Substitutions in a nanobody against a Bacteroides fragilis protein

The target is the DNA-directed RNA polymerase subunit alpha C-terminal domain-containing protein of Bacteroides fragilis.

Target sequence: MTLEQADEDIPWLTVKLLSLNLLTELNLETRIKNCLRTLGIITVEDLLRYIKRGGGMRCLSGSRNFGAKSCKTLILELEKIGVMDSDGDSQLFKYIE

Starting nanobody, numbered sequentially along the chain: QVQLVESGGGLVQAGGSLRLSCTASGYGFQILSMAWYRQAPGKERELVAAILVLDIIDYADSVKGRFTISRDNTKNTVSLQMDSLKPEDTAVYYCNAIVLDKSPFKYLRFWGQGTQVTVSS

A model of the two together, with the target as the first chain:
Amino acid sequence: MTLEQADEDIPWLTVKLLSLNLLTELNLETRIKNCLRTLGIITVEDLLRYIKRGGGMRCLSGSRNFGAKSCKTLILELEKIGVMDSDGDSQLFKYIE
Amino acid sequence: QVQLVESGGGLVQAGGSLRLSCTASGYGFQILSMAWYRQAPGKERELVAAILVLDIIDYADSVKGRFTISRDNTKNTVSLQMDSLKPEDTAVYYCNAIVLDKSPFKYLRFWGQGTQVTVSS
Repeated sequence: MTLEQADEDIPWLTVKLLSLNLLTELNLETRIKNCLRTLGIITVEDLLRYIKRGGGMRCLSGSRNFGAKSCKTLILELEKIGVMDSDGDSQLFKYIE
Repeated sequence: QVQLVESGGGLVQAGGSLRLSCTASGYGFQILSMAWYRQAPGKERELVAAILVLDIIDYADSVKGRFTISRDNTKNTVSLQMDSLKPEDTAVYYCNAIVLDKSPFKYLRFWGQGTQVTVSS
């Protein structure tokens, strides 16, 4: 049994996760998908970039149609696939400019 | 810690089939991908097949149409069905898992010990 830990050089995983299409790959309500689409957010990378430039997940709450409940739902779905933790943080942010 | 146990390797004639299995066990980790890599003598280890979250599957070009990866999430088991085997498929096959450790948030990679596959002409 060979054990190896590597937390910094998993480039193929990073590429696959960042390229996931949020609108087709996640089980999101149509309302949430429409809000993301309106903001030009299609992939995980798009979402993380938007969050990073806007100073956090709250930047998505620009209208009542995307409030605290929608943020929790989105974080939950991203947590299920290993993109975020329950607080909305991600190691993938270090790959976002 | 995640531990990977491989089985199913062996000797087979060209054109034959083998099924590899790998079971992951351990505590408190979310498995993001399971994969098979192989390494022939004198060659670099190469990805053969991987299955990620949402059942996203990737195959090396050299095995497409001949190998099939599948997963049983209830048992944390990944299998590689290898059909139409060729002598050039001879290698040690390694199970690989990438998991998420959520405290702190971090991706970890684990390897099995490997299982020999030998395809004779």

All structures and binding outcomes here are computed predictions, and none comes from an experiment.

Trial 1. Binding is evaluated for p.Phe105Gly, which is predicted neither to help nor to hurt. In the parent, meaning the best design so far, this CDR3 phenylalanine rests against target Met84, Asp85, Ser90 and Gln91. Glycine gives up that packing but forms a backbone hydrogen bond to Gln91, suggesting that the ring is dispensable. The parent is kept.

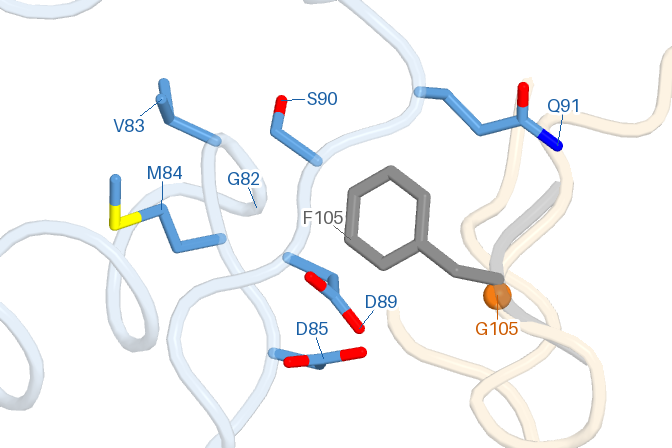
p.Phe105Gly near target Met84, Asp85, Ser90 and Gln91, with the old side chain gray, the new one orange and target residues blue. In every panel, a dashed line is a polar contact in that particular model; only those that persist from model to model count as bonds in the text.

Trial 2. With p.Tyr107Ser, the binder is expected to bind less tightly. The CDR3 tyrosine lies against target Leu13 and Leu92 and hydrogen-bonds to the backbone of Gly82. The variant has no reliable placement on the target, plausibly because serine is too small to cover those leucines. Tyrosine stays.

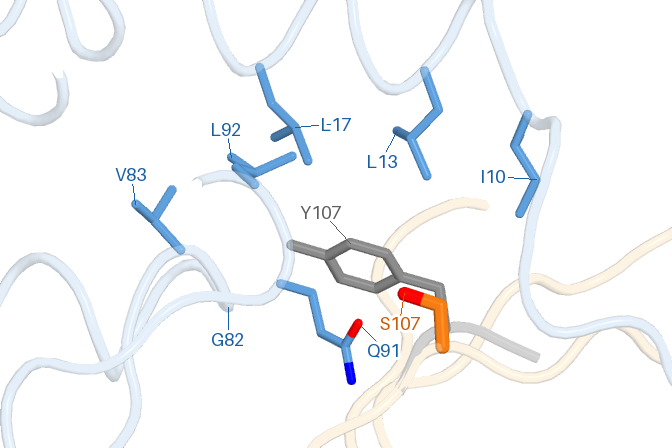
p.Tyr107Ser with target Leu13, Gly82 and Leu92.

Trial 3. Probably, p.Gln30Arg + p.Leu32Gly + p.Leu54Met + p.Phe110Gln leaves the binder holding the target far less tightly. In the parent, Gln30 of CDR1 hydrogen-bonds to the backbone of target Lys80, and Leu54 of CDR2 contacts target Glu25 and Ile81. The binder's Leu32 and Phe110 only graze the surface. The variant cannot be positioned with confidence, so no single cause is identifiable, and the set is dropped.

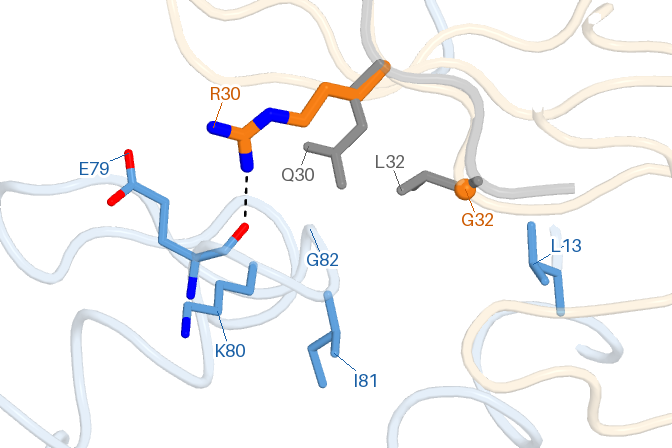
p.Gln30Arg + p.Leu32Gly beside target Leu13, Lys80, Ile81 and Gly82.

Trial 4. According to the model, p.Val53Trp likely diminishes binding greatly. The CDR2 valine makes a compact hydrophobic contact with target Ile81, whereas the variant finds no dependable binding position. Tryptophan is also hydrophobic, but its double ring may be too large for the space. Valine is retained.

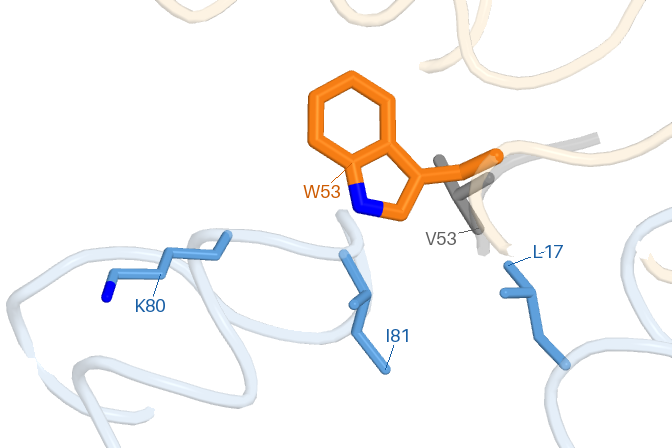
p.Val53Trp with target Leu17, Lys80 and Ile81.

Trial 5. Next to the parent, the p.Gln30Ile + p.Leu52Tyr + p.Asp58Glu + p.Lys102Pro variant is predicted to bind far worse. In CDR2, Leu52 ordinarily sits against target Trp12 and Lys16, and Asp58 forms a salt bridge with that lysine. Enlarging both may crowd this patch. However, the binder also loses the hydrogen-bonding side chain of Gln30 and gains a proline in CDR3, and its placement is too uncertain to separate these effects. None is adopted.

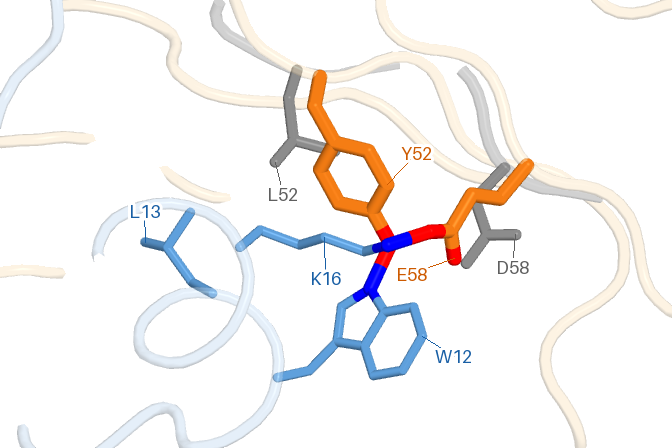
p.Leu52Tyr + p.Asp58Glu at target Trp12, Leu13 and Lys16.

Trial 6. Note that p.Ile98Met is expected to leave the strength of the complex about unchanged. Both side chains at this CDR3 position nestle against target Ile10, Trp12 and Leu13, so this hydrophobic helix face appears to accept either a branched or an unbranched partner. The parent stands.

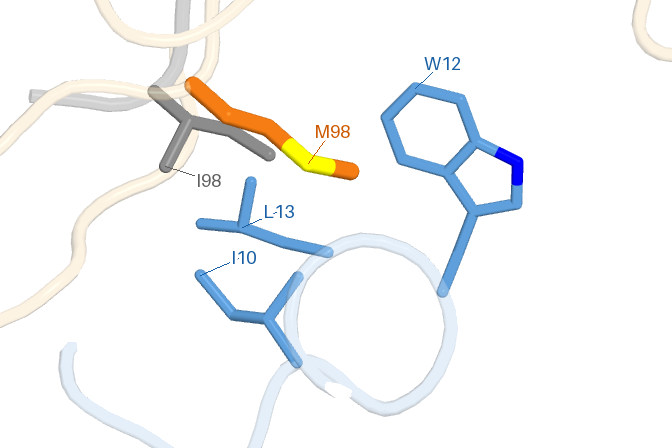
p.Ile98Met against target Ile10, Trp12 and Leu13.

Trial 7. The CDR3 set p.Lys102Arg + p.Phe105Arg + p.Tyr107Phe + p.Arg109Ser is evaluated, with little predicted effect on binding. Binder Arg105 hydrogen-bonds to target Gln91 and the backbones of Gly82 and Met84. Binder Phe107 lacks the tyrosine's bond to Gly82 but contacts target Ile10, Leu13, Leu17 and Gln91. The binder's Ser109 makes a backbone bond to target Gln5, while its Arg102 has no lasting contact. Gains and losses may cancel, and the parent is kept.

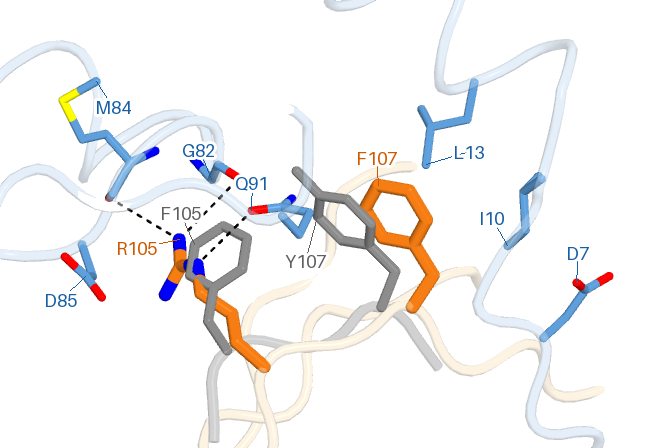
p.Tyr107Phe + p.Phe105Arg among target Ile10, Leu13, Gly82, Met84 and Gln91.

Trial 8. With p.Phe105Met, the binder is expected to bind about as tightly. Methionine lies along target Val83, Met84 and Asp85 and, like glycine earlier, makes a backbone hydrogen bond to Gln91. This loop of the target seems not to require an aromatic partner here. The substitution is not carried forward.

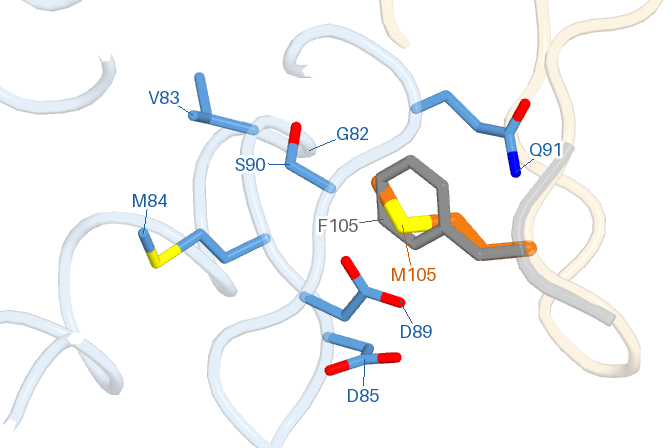
p.Phe105Met alongside target Val83, Met84, Asp85 and Gln91.

Trial 9. Probably, p.Tyr107His leaves the binder gripping the target less tightly. Histidine preserves the hydrogen bond to target Gly82 and adds backbone bonds to Ala6 and Gln91, but loses the packing on Leu13 and Leu92. The salt bridge from binder Asp58 to target Lys16 also disappears. Taken with the serine and phenylalanine variants, this suggests that a large hydrophobic ring matters more than hydrogen bonding. Tyrosine stays.

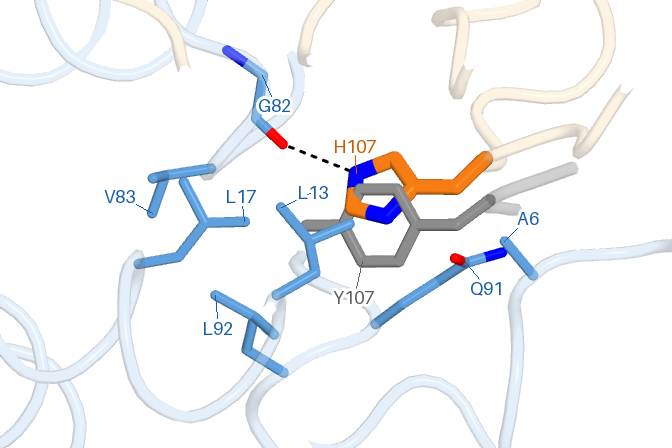
p.Tyr107His with target Ala6, Leu13, Gly82, Gln91 and Leu92.

Trial 10. From what the model says, p.Leu32Met likely enhances binding. The CDR1 leucine only brushes target Leu13, Ile81 and Gly82, whereas methionine settles against Leu13, Leu17 and Gly82. Its longer, flexible side chain probably reaches hydrophobic surface that leucine leaves uncovered. Binder Leu54 also gains contact with target Leu20, although binder Val53 leaves target Ile81. This variant becomes the parent.

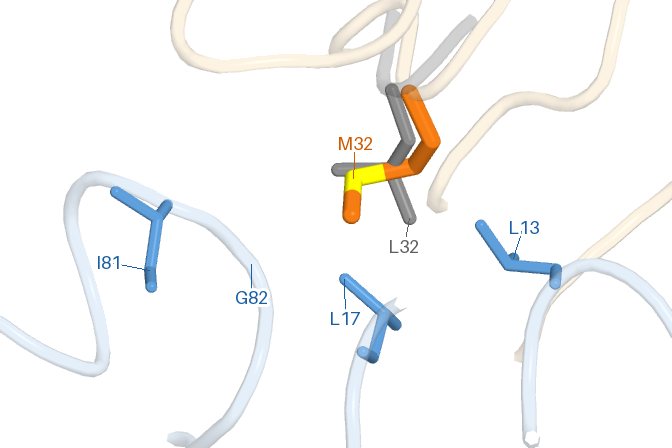
p.Leu32Met with target Leu13, Leu17, Ile81 and Gly82.

Trial 11. Next to the new parent, the p.Gly28Ile + p.Gln30Met + p.Leu52Ile + p.Arg109Ser variant is predicted to bind better. Binder Ile52 adds target Leu13 to the existing contacts with Trp12 and Lys16, and framework Tyr37 gains a hydrogen bond to Trp12. The binder's Met30 and Ser109 touch the target only lightly, giving up hydrogen bonds, and its position 28 still has no stable contact. Fuller packing at position 52 is a plausible but untested explanation. All four are carried forward.

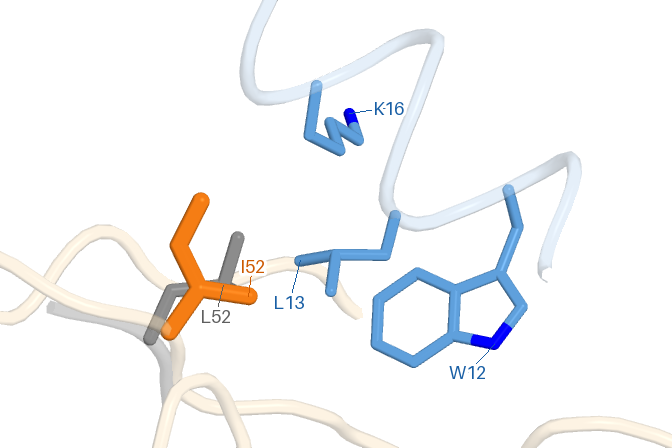
p.Leu52Ile against target Trp12, Leu13 and Lys16.

Trial 12. On this parent, p.Phe105Arg is expected to strengthen the complex. Arginine keeps the contact with target Asp85 and the backbone bond to Gln91 but loses Val83 and Met84. The binder shifts, bringing its Arg45, Leu47 and Val53 against target Ala6, Trp12 and Ile81, respectively, while its Ser33 and Tyr37 release Trp12. A positive charge may suit the acidic Asp85, but no salt bridge appears, and the local contacts alone do not explain the gain. The variant becomes the parent.

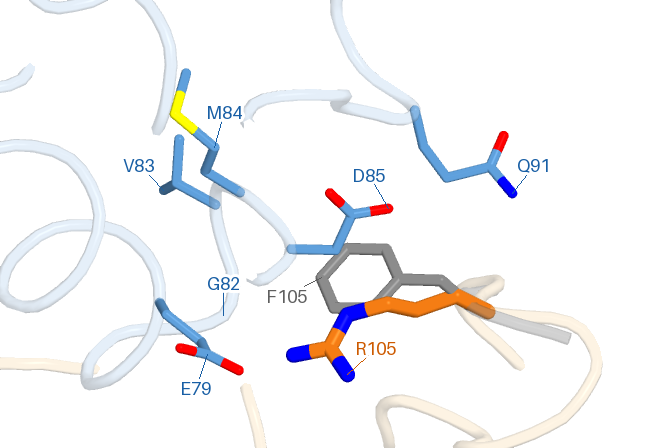
p.Phe105Arg near target Val83, Met84, Asp85 and Gln91.

Trial 13. Binding is evaluated for p.Met30Pro + p.Leu54Ile + p.Ile98Val + p.Arg105Ser, which is predicted to hurt it severely. On the target, Pro30 of the binder loses Gly82, its Ile54 trades Leu20 for the charged Glu25, its Val98 loses Asp9, and its Ser105 only skims Asp85 and Gln91. The binder also shifts, and its Met32 leaves target Leu13. Packing lost at several sites probably adds up, and the set is dropped.

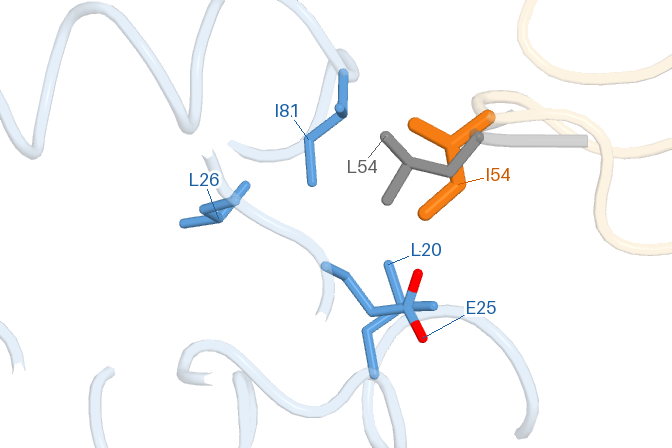
p.Leu54Ile with target Leu20, Glu25 and Ile81.

Trial 14. With p.Asp58Glu, the binder is expected to bind less tightly. Glutamate keeps the salt bridge to target Lys16 but loses aspartate's contact with Trp12. The binder moves, breaking the hydrogen bond from its Asn96 to target Asp9 and the contacts of its Arg45 and Leu47, although other residues gain Trp12. Since the charge is unchanged, the extra methylene group probably disturbs the fit. Aspartate stays.

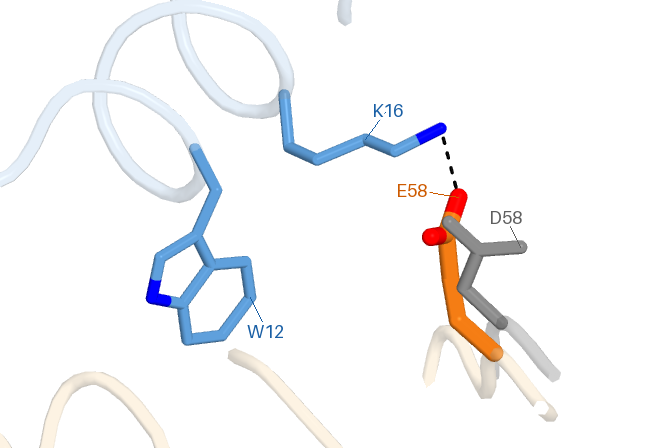
p.Asp58Glu beside target Trp12 and Lys16.

Trial 15. Probably, p.Ile52Arg + p.Ile56Thr + p.Asn96Arg + p.Tyr107Arg leaves the binder attached far less tightly. Arginines replace the binder's Ile52, beside target Trp12, Leu13 and Lys16, its Asn96, bonded to target Asp9, and its Tyr107, now against target Leu17. Binder Ile56 is peripheral. Placing charge against hydrophobic residues and a lysine is likely costly, but no credible arrangement emerges to show which change matters. The parent is kept.

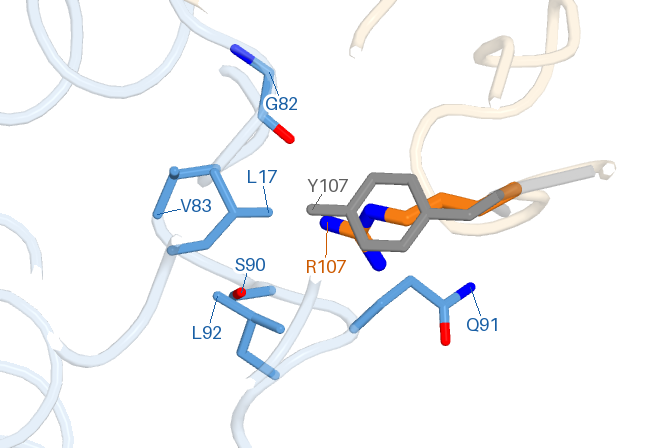
p.Tyr107Arg, laid onto the parent's pose, with target Leu17, Gly82 and Leu92.

Trial 16. In the model, p.Met30Phe + p.Ser33Asn + p.Asp58Lys + p.Tyr107Ile likely diminishes binding sharply. Binder Lys58 would face target Lys16, turning attraction into repulsion, and binder Ile107 has neither the ring nor the hydroxyl of tyrosine. The CDR1 changes add bulk near target Gly82 and Leu13. The variant's placement is unresolved, so these explanations remain conjectures, and the set is discarded.

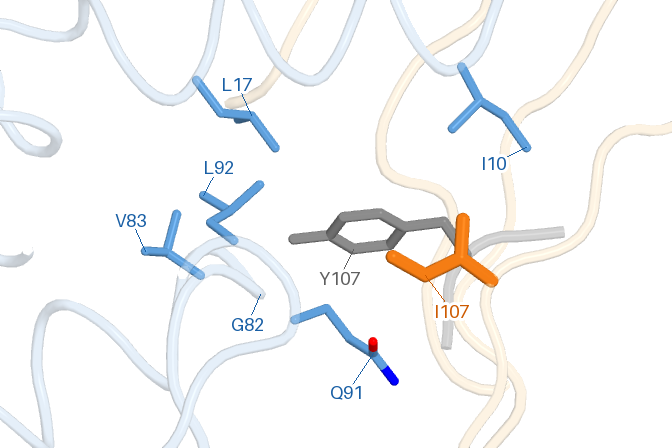
p.Tyr107Ile, laid onto the parent's pose, with target Ile10, Leu17 and Gly82.

The best design is that of trial 12, carrying p.Gly28Ile + p.Gln30Met + p.Leu32Met + p.Leu52Ile + p.Phe105Arg + p.Arg109Ser. It is predicted to bind far better than the starting nanobody, and its interface is modelled with confidence.

Final sequence: QVQLVESGGGLVQAGGSLRLSCTASGYIFMIMSMAWYRQAPGKERELVAAIIVLDIIDYADSVKGRFTISRDNTKNTVSLQMDSLKPEDTAVYYCNAIVLDKSPRKYLSFWGQGTQVTVSS

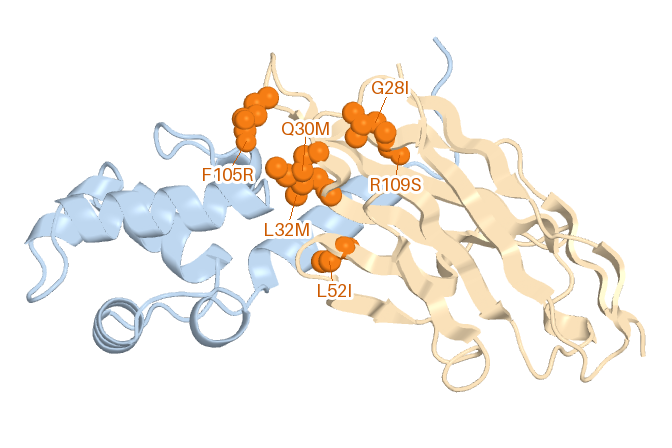
The final complex, with the target pale blue, the binder pale orange and side chains that differ from the start as orange spheres.

The predictions favor a binder that covers the target's hydrophobic Ile10, Trp12, Leu13, Leu17, Leu20 and Ile81 with well-fitted nonpolar side chains. On the binder, this means methionine at 32, isoleucine at 52, a compact valine at 53, leucine at 54, isoleucine or methionine at 98, and a large aromatic ring, preferably tyrosine, at 107. Around this core, they favor binder Asp58 paired with target Lys16 and binder Arg105 beside target Asp85 and Gln91, although position 105 is fairly tolerant. The final binder also hydrogen-bonds to target Asp9 through Asn96 and Ser109.

They disfavor tryptophan at binder position 53, serine or histidine at 107, and lengthening Asp58 to glutamate. Positive charges at 52, 58, 96 and 107 also look unpromising, though these appear only in combined substitutions.